# Designing a nanobody against a charged patch of inosine/xanthosine triphosphatase

A surface crowded with lysines and carboxylates is awkward to bind: its flexible side chains are well solvated, and a partner must compensate for the water it displaces. This site, mainly a helix and nearby loops on inosine/xanthosine triphosphatase from the Patescibacteria group, posed that problem.

Target sequence: MEKLIIALGTTYKQKIDFLKEVLNEIGVKAKIIPVKVESGVSSQPLISKETKQGSINRAKKALENIEDADCGIGIEIGYQKNNEGKYEMLCWTTIIDKKDIQISAKSHQFLLPVFHQDILKENKYLGDYVREYLKTSNDKIIQEIGIIIRDRKPFITNALHNALIRYLKKEEF

Starting nanobody: EVQLVESGGGVVQPGGSLRLSCVASRINIKDVSMAWYRQTPGNQRDWLATIMKGGSAHYADSVKGRFTVSRDNAKNTVYLQMNSLRPEDTALYYCRDRLYSYWGQGTLVTVSS

In silico complex, binder last:
């Protein structure tokens, strides 16, 4: 079977590992070439459309830099306000190929705790506070919340899975 | 701001050939992939071909074997050589930079039967 060559628009190890995990789950063999690229949007997008654009930009830039890649993938974490004006965390993943196929898919949303809401409302970078939140309580559920927000694995893997299935079986959609 | 100017359209007989040009300014095409599209009235733009910055070319099935995309980085120009033209190739033809997503104004190709 011919191996899919993926240009991934990040060099962050956890995101590379999450992509490997998702590919294994769906039974796809691939070579992943990480590429350091800029999102072209805020480092902390506060609207879904901007987060999606960041994922698009990363996918395009990755593909432009890797001549033999079959596709580029961009992953972007960001936030959006729900109908009650409260911030939720989500992830966008975009896959683009050389034949102008572009698939963008998002993860589920995760309502942020009050601690993180206040940080975003104060226009502070949430990543600077993930360790502080974990120190606020020894409660196992609060620890789980803190780990979900720190590592973002459920969002990244969900968005990747959604995008990859649509891309690989685009005729079914 | 990036500007893309298509030219080379015109009226041609079925079976004929045309070469379209897309001259770019305020962007260096050596750094980006470029693509060609076409549009008929009332329809979405159809992707035809992509040329990567490294020179590899990719085509829609409808034009493969008849159309050839190429680039001349020194002239900041992308070309679409169209052979064996058919009446259904009649359309407005656009080039596009694939990184920043700018469009040209289009050049009209008419294949009269």
């Amino acid at each position: 079977m011919e191996k899919l060559i993926i240009a991934l628009g990040t060099t962050y190890k956890q995101k590379i590992d999450f992509l490997k995990e998702v590919l294994n789950e769906i039974g796809v063999k691939a070579k992943i070439i990480p590429v350091k690229v800029e999102s072209g949007v805020s480092s902390q997008p506060l609207i879904s459309k901007e987060t999606k654009q960041g994922s698009i930009n990363r996918a395009k830039k990755a593909l432009e830099n890797i001549e033999d890649a079959d596709c580029g993938i961009g992953i972007e974490i960001g936030y959006q306000k729900n109908n009650e004006g409260k911030y939720e965390m989500l992830c966008w993943t975009t896959i683009i190929d050389k034949k102008d196929i572009q698939i963008s898919a998002k993860s589920h949303q995760f309502l942020l705790p009050v601690f993180h809401q206040d940080i975003l409302k104060e226009n502070k970078y949430l990543g600077d506070y993930v360790r502080e939140y974990l120190k606020t309580s020894n409660d196992k559920i609060i620890q789980e919340i803190g780990i979900i927000i720190r590592d973002r694995k459920p969002f990244i893997t969900n968005a990747l899975h959604n995008a990859l299935i649509r891309y690989l079986k685009k005729e079914e959609f | 701001e990036v500007q893309l100017v298509e030219s080379g359209g015109g009226v041609v007989q079925p079976g004929g050939s045309l070469r379209l040009s897309c001259v770019a300014s305020r962007i260096n095409i050596k750094d980006v992939s470029m693509a060609w599209y076409r549009q008929t009235p009332g329809n979405q733009r159809d992707w035809l071909a992509t040329i990567m910055k490294g020179g590899s070319a990719h085509y829609a099935d409808s034009v493969k074997g008849r159309f050839t995309v190429s680039r001349d980085n020194a002239k900041n120009t992308v070309y679409l050589q169209m052979n064996s033209l058919r009446p259904e190739d009649t359309a407005l033809y656009y080039c596009r930079d694939r990184l920043y997503s700018y469009w040209g104004q289009g050049t009209l190709v008419t294949v009269s039967s």

All structures and outcomes here were computed, and none was measured experimentally. Residues are numbered sequentially along each chain, without an antibody numbering scheme. Each round made substitutions in the current lead, initially the starting nanobody, and was compared with it.

## Round 1: R98M

Arg98 in the binder's CDR3 formed a salt bridge with target Asp100 and a hydrogen bond to the backbone of target Asp97. With methionine there, the design ranked far lower. It could not be placed reliably on the target, probably because methionine supplies neither the charge nor the hydrogen-bond donors of arginine.

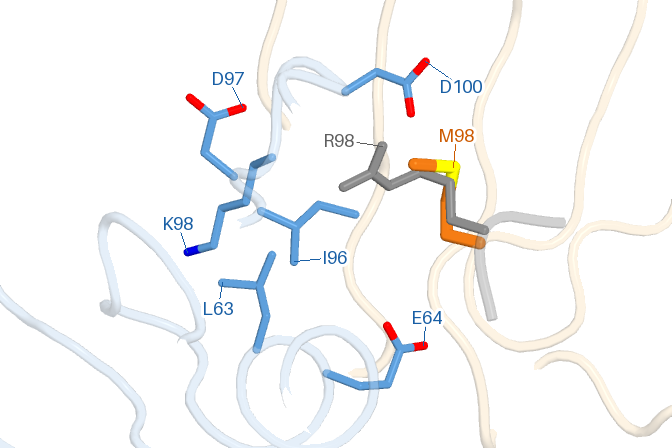
R98M near target Asp97 and Asp100, with the old side chain gray, the new one orange and target residues blue. Each close-up shows one of several predicted models, with close polar atoms joined by dashes; the text counts only contacts that most of the models share.

## Round 2: V32L

Leucine replaced CDR1 Val32, which only grazed target Glu64. The variant ranked about level and was not kept. Leucine made equally marginal contact, so its extra carbon apparently added little.

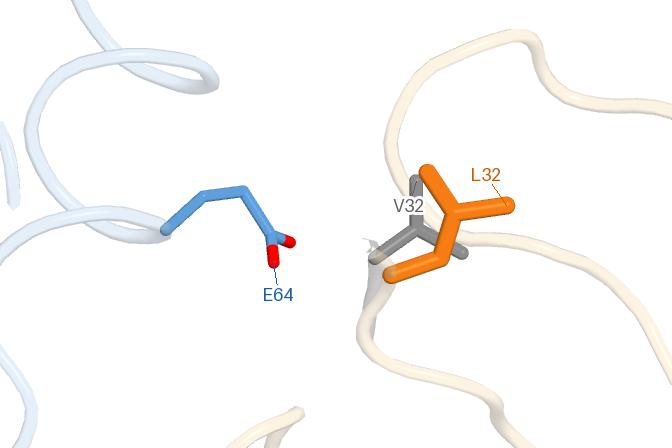
V32L beside target Glu64.

## Round 3: S33T, Y59R and S101T

Binder Ser33 hydrogen-bonded to target Glu64 through both backbone and side chain, Tyr59 brushed target Lys99, and Ser101 hydrogen-bonded to target Lys60. The triple substitution scored far below the current lead. No dependable pose emerged. Threonine's extra methyl may have crowded either serine site, but the effects could not be separated.

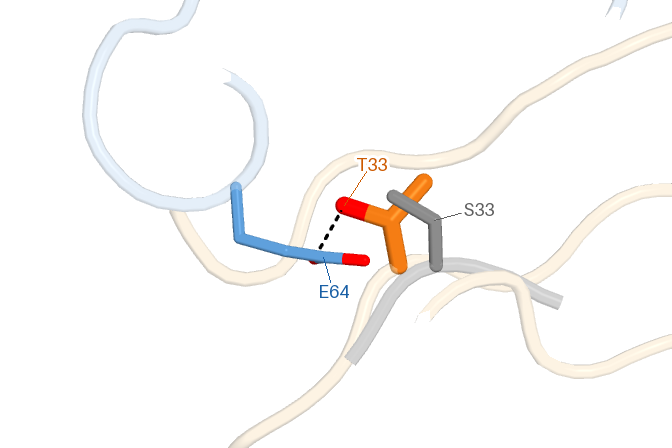
S33T beside target Glu64.

## Round 4: D31E, G54Y and S56V

Binder Asp31 hardly reached target Glu64, while Gly54 and Ser56 in CDR2 hydrogen-bonded to target Glu67. The variant was expected to be a weaker binder. Glu31 had no steady partner, Tyr54 and Val56 merely rested against Glu67, and binder Lys53 lost its bond to the Glu64 backbone. Trading hydrogen bonds for nonpolar contact with a carboxylate probably contributed.

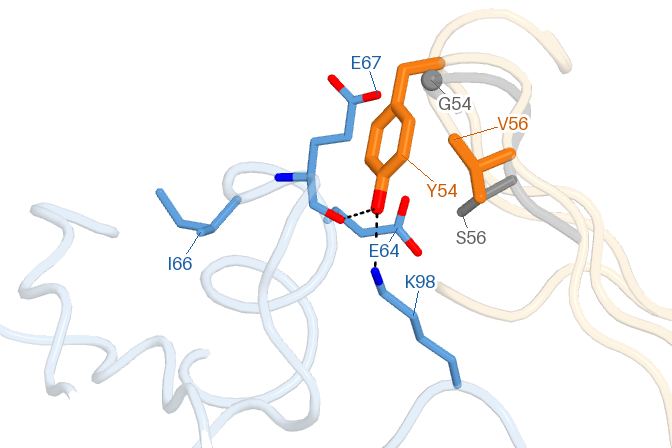
G54Y and S56V near target Glu64, Glu67 and Lys98.

## Round 5: G54Y and R96D

The backbone of binder Gly54 bonded to target Glu67, and Arg96 lightly touched target Asp100. This pair of substitutions ranked lower. Tyr54 again lay against Glu67, and Asp96 made no lasting contact. Although binder Arg98 gained packing against Asp100, binder Ser56 and Ser101 lost their hydrogen bonds, which plausibly cost more.

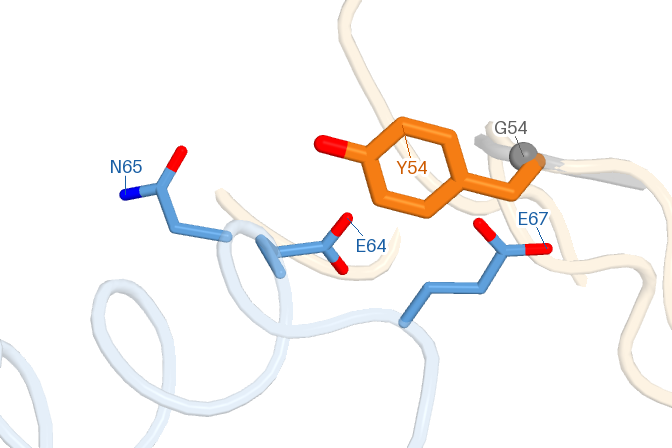
G54Y near target Glu64, Asn65 and Glu67.

## Round 6: S33T and S56G

Both binder serines hydrogen-bonded to target glutamates, Ser33 to Glu64 and Ser56 to Glu67. Replacing them left the design scoring far below the current lead, with its placement uncertain. This second setback involving S33T suggested a tight fit there, though losing the Ser56 hydroxyl could also explain it.

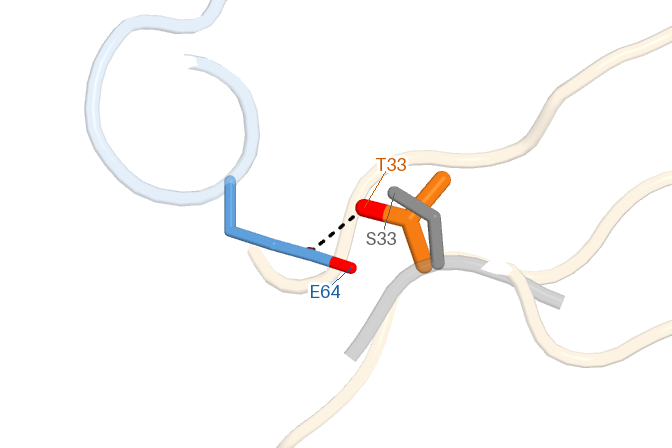
S33T next to target Glu64.

## Round 7: K53N and G55P

Binder Lys53 lay along target Glu64, hydrogen-bonding to its backbone and to target Asn65, while Gly55 skimmed target Glu67. A much weaker binder was predicted, and no convincing complex formed. Asparagine may have been too short, or proline may have distorted the CDR2 turn.

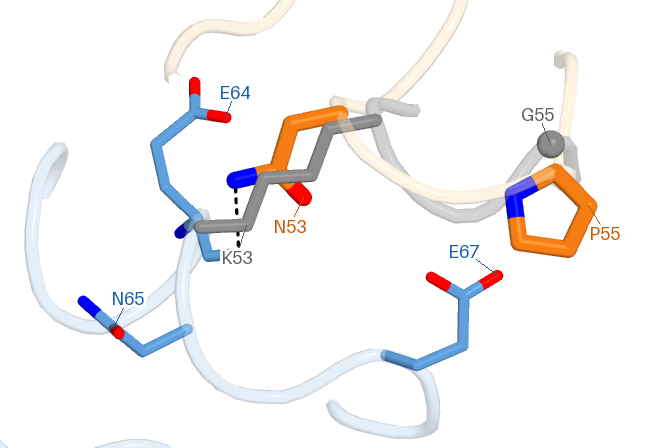
K53N and G55P near target Glu64, Asn65 and Glu67.

## Round 8: V32Y, G55R and R98S

Binder Val32 and Gly55 made glancing contact with target Glu64 and Glu67 respectively, whereas Arg98 engaged target Asp97 and Asp100. The combination ranked far lower and lacked a trustworthy pose. Given round 1, removing the arginine was a likely cause.

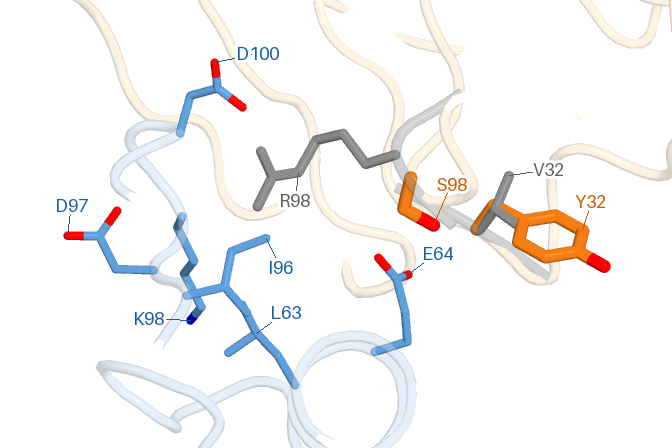
R98S and V32Y laid onto the earlier design's pose, near target Glu64, Asp97 and Asp100.

## Round 9: T50S

Thr50 in CDR2 hydrogen-bonded to the backbone of target Lys98. The serine version ranked higher and became the current lead. It kept that bond, while binder Lys53 lost its bond to target Asn65 and Ser56 lost its bonds to target Glu67. These contacts did not explain the gain.

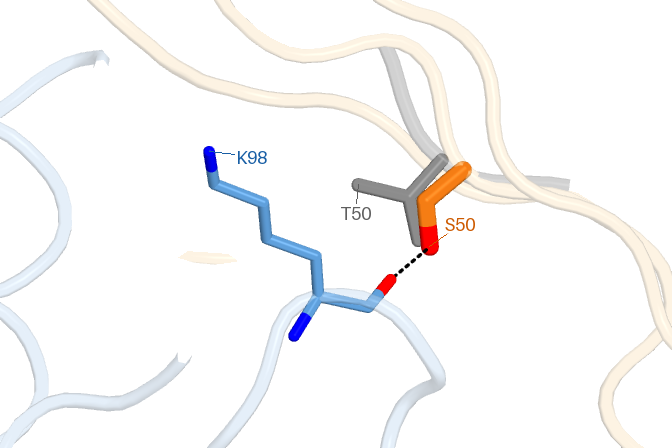
T50S beside target Lys98.

## Round 10: S33N and R96K

Binder Ser33 still hydrogen-bonded to target Glu64, and Arg96 sat at the edge of target Asp100. The variant scored far below the current lead and had no reliable binding geometry. As with threonine, a larger residue at position 33 was suspect, but R96K confounded that reading.

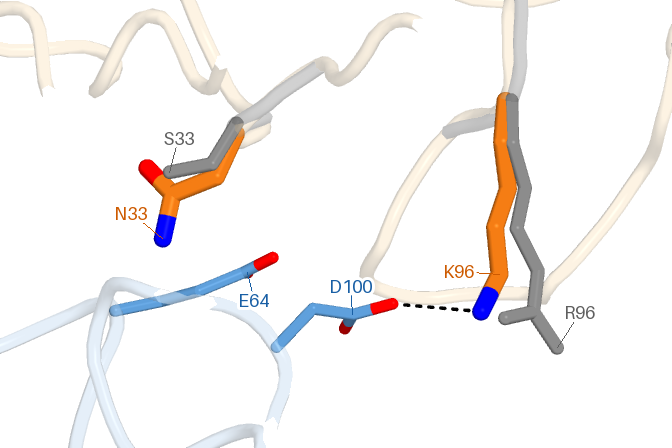
S33N and R96K with target Glu64 and Asp100.

## Round 11: S101D

Aspartate replaced CDR3 Ser101, a hydrogen-bond partner of target Lys60. The design was expected to be a stronger binder and was carried forward. Asp101 formed a salt bridge with Lys60, and the backbone of binder Arg98 gained a hydrogen bond to the same lysine. Pairing its positive charge with a carboxylate probably accounted for the improvement.

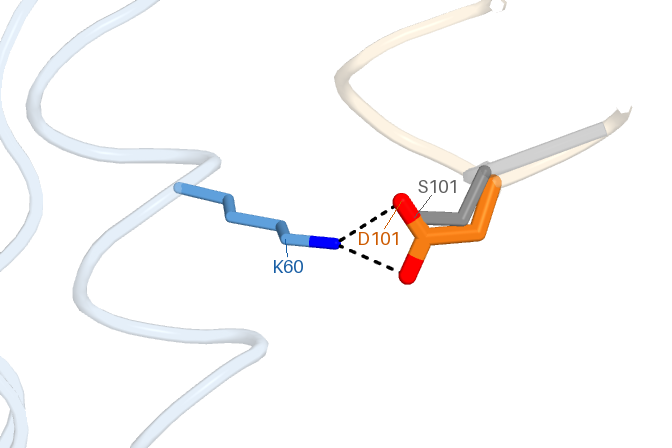
S101D beside target Lys60.

## Round 12: S50T and L99M

Binder Ser50 bonded to the backbone of target Lys98, and CDR3 Leu99 rested on target Lys60 and Lys61. Restoring threonine and introducing methionine gave a design that ranked higher and became the current lead.

Thr50 kept the bond and added packing against Lys98. Met99 contacted both helix lysines, reached target Glu64 and made a backbone hydrogen bond to Lys60. Binder Arg96 and Arg98 lost salt bridges to target Asp100, though Arg98 gained a bond to the backbone of target Lys99. Flexible methionine may fit the lysines' hydrocarbon stems better, but it was not tested alone.

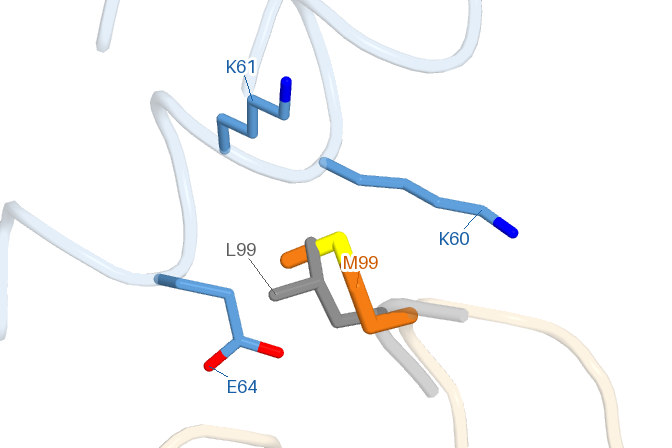
L99M with target Lys60, Lys61 and Glu64.

## Round 13: G54F and H58Y

Binder Gly54 by now scarcely met target Glu67, and His58 leaned on target Lys98. The ranking was essentially unchanged, so the current lead stayed. Phe54 covered target Asn65 and Glu67, and Tyr58 preserved the lysine contact. Either the added surface mattered little or the substitutions offset each other.

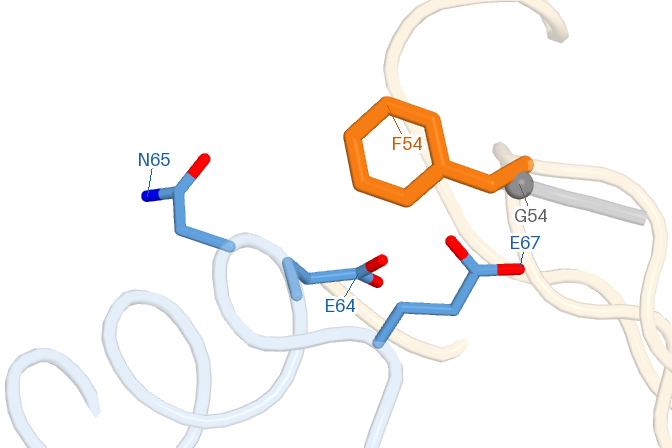
G54F near target Glu64, Asn65 and Glu67.

## Round 14: S56T and H58K

In the current lead, Ser56 again hydrogen-bonded to target Glu67, and His58 lay against target Lys98. The double substitution ranked far lower, with no well-defined pose. Placing lysine beside lysine may have caused repulsion, and branching at position 56 may have disturbed the loop.

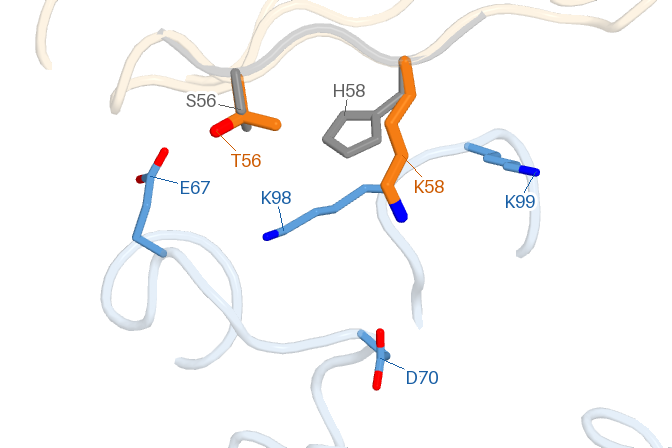
H58K and S56T laid onto the earlier design's pose, near target Glu67, Lys98 and Lys99.

## Round 15: S56F

Phenylalanine replaced binder Ser56, whose hydroxyl bonded to target Glu67. A far weaker binder was predicted. The ring hardly met Glu67, and a regained salt bridge between binder Arg96 and target Asp100 did not compensate. This isolated substitution suggested that position 56 suits a small polar residue.

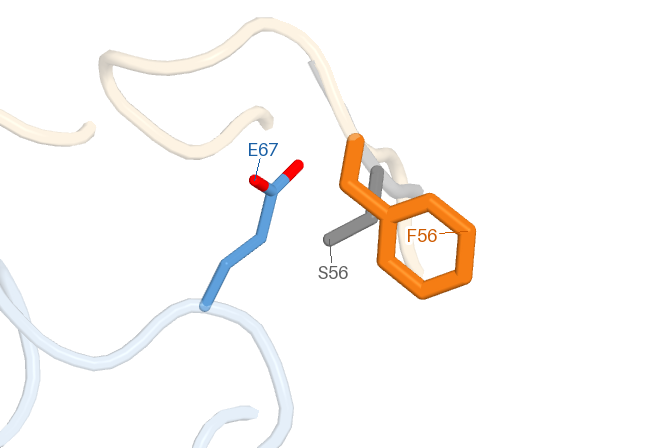
S56F beside target Glu67.

## Round 16: V32R

Arginine replaced binder Val32, on the fringe of target Glu64. The variant scored below the current lead. Despite its complementary charge, Arg32 only grazed the glutamate and formed no salt bridge. The contacts left the decline unexplained.

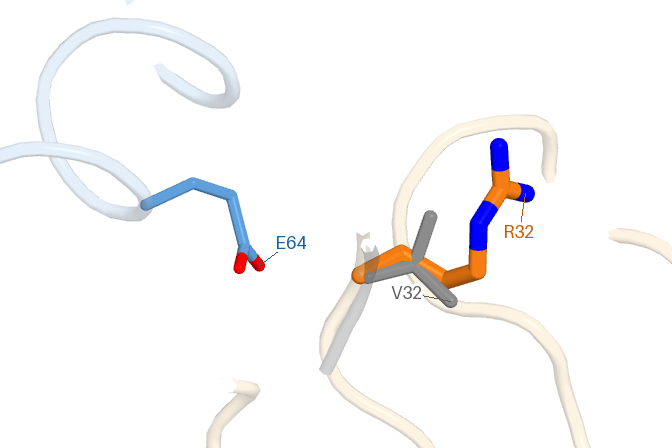
V32R beside target Glu64.

## Round 17: S33G, G54R and R98N

Binder Ser33 bonded to target Glu64, Gly54 brushed target Glu67, and Arg98 bonded to target Lys60 and the backbones of Asp97 and Lys99. Together the substitutions ranked far lower. Arg54 gained hydrogen bonds to target Asn65, but Gly33 and Asn98 kept only the bonds made by their own backbones, and binder Thr50 lost hold of target Lys98. Loosening the grip on that target loop probably outweighed the gains.

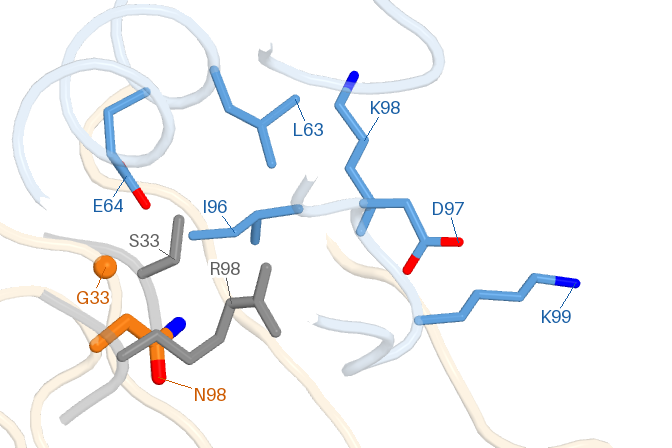
R98N and S33G near target Glu64, Asp97, Lys98 and Lys99.

## Round 18: V32W, G54F and A57T

Binder Val32 and Gly54 were marginal neighbors of target Glu64 and Glu67 respectively, and Ala57 had no steady target contact. The variant scored above the current lead and replaced it. Trp32 packed against Glu64 and Phe54 against target Asn65, while Thr57 remained unengaged. Binder Met99 exchanged its Glu64 contact for target Asn57. Tryptophan's broad ring may have covered surface that valine, leucine and arginine missed, although no single substitution could be credited.

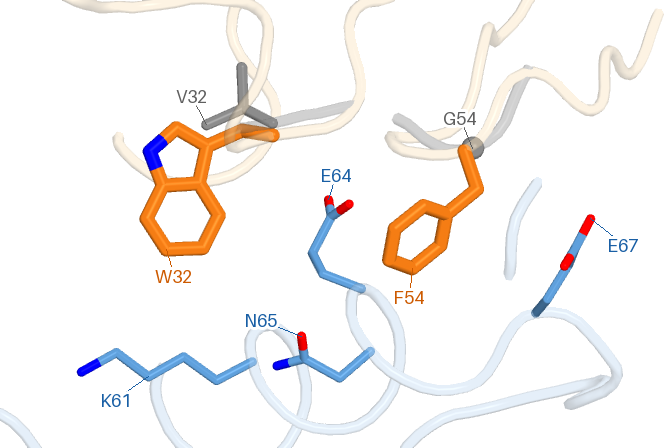
G54F and V32W near target Lys61, Glu64, Asn65 and Glu67.

## The final design and what the target wants

The round 18 design was the best overall. Carrying V32W, G54F, A57T, L99M and S101D, it ranked far higher than the start and had a confidently predicted interface.

Final sequence: EVQLVESGGGVVQPGGSLRLSCVASRINIKDWSMAWYRQTPGNQRDWLATIMKFGSTHYADSVKGRFTVSRDNAKNTVYLQMNSLRPEDTALYYCRDRMYDYWGQGTLVTVSS

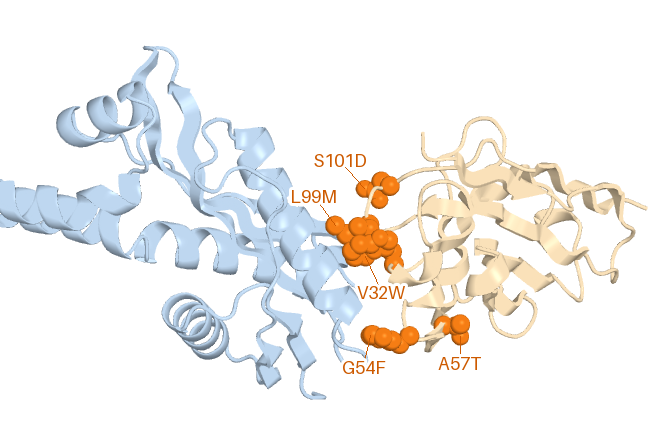
The final complex, with the target pale blue, the binder pale orange and side chains that differ from the start as orange spheres.

In CDR3, the predictions favored arginine at 98 to hydrogen-bond with the target loop's backbone, a flexible nonpolar residue at 99 across target Lys60 and Lys61, and a carboxylate at 101 facing Lys60. Binder Tyr37, Trp47, Met52 and His58, with a hydroxyl at 50, held the target loop from Lys98 to Asp100, although the first three were never varied.

They also favored serines at binder positions 33 and 56, facing target Glu64 and Glu67, although the Ser56 bond came and went and position 33 was changed only in combinations. Binder Lys53 bonded to target Asn65, and aromatic bulk was accommodated as Trp32 and Phe54. The predictions argued against replacing Arg98, enlarging either serine or putting arginine at 32 and, less certainly, against tyrosine at 54, proline at 55 or lysine at 58.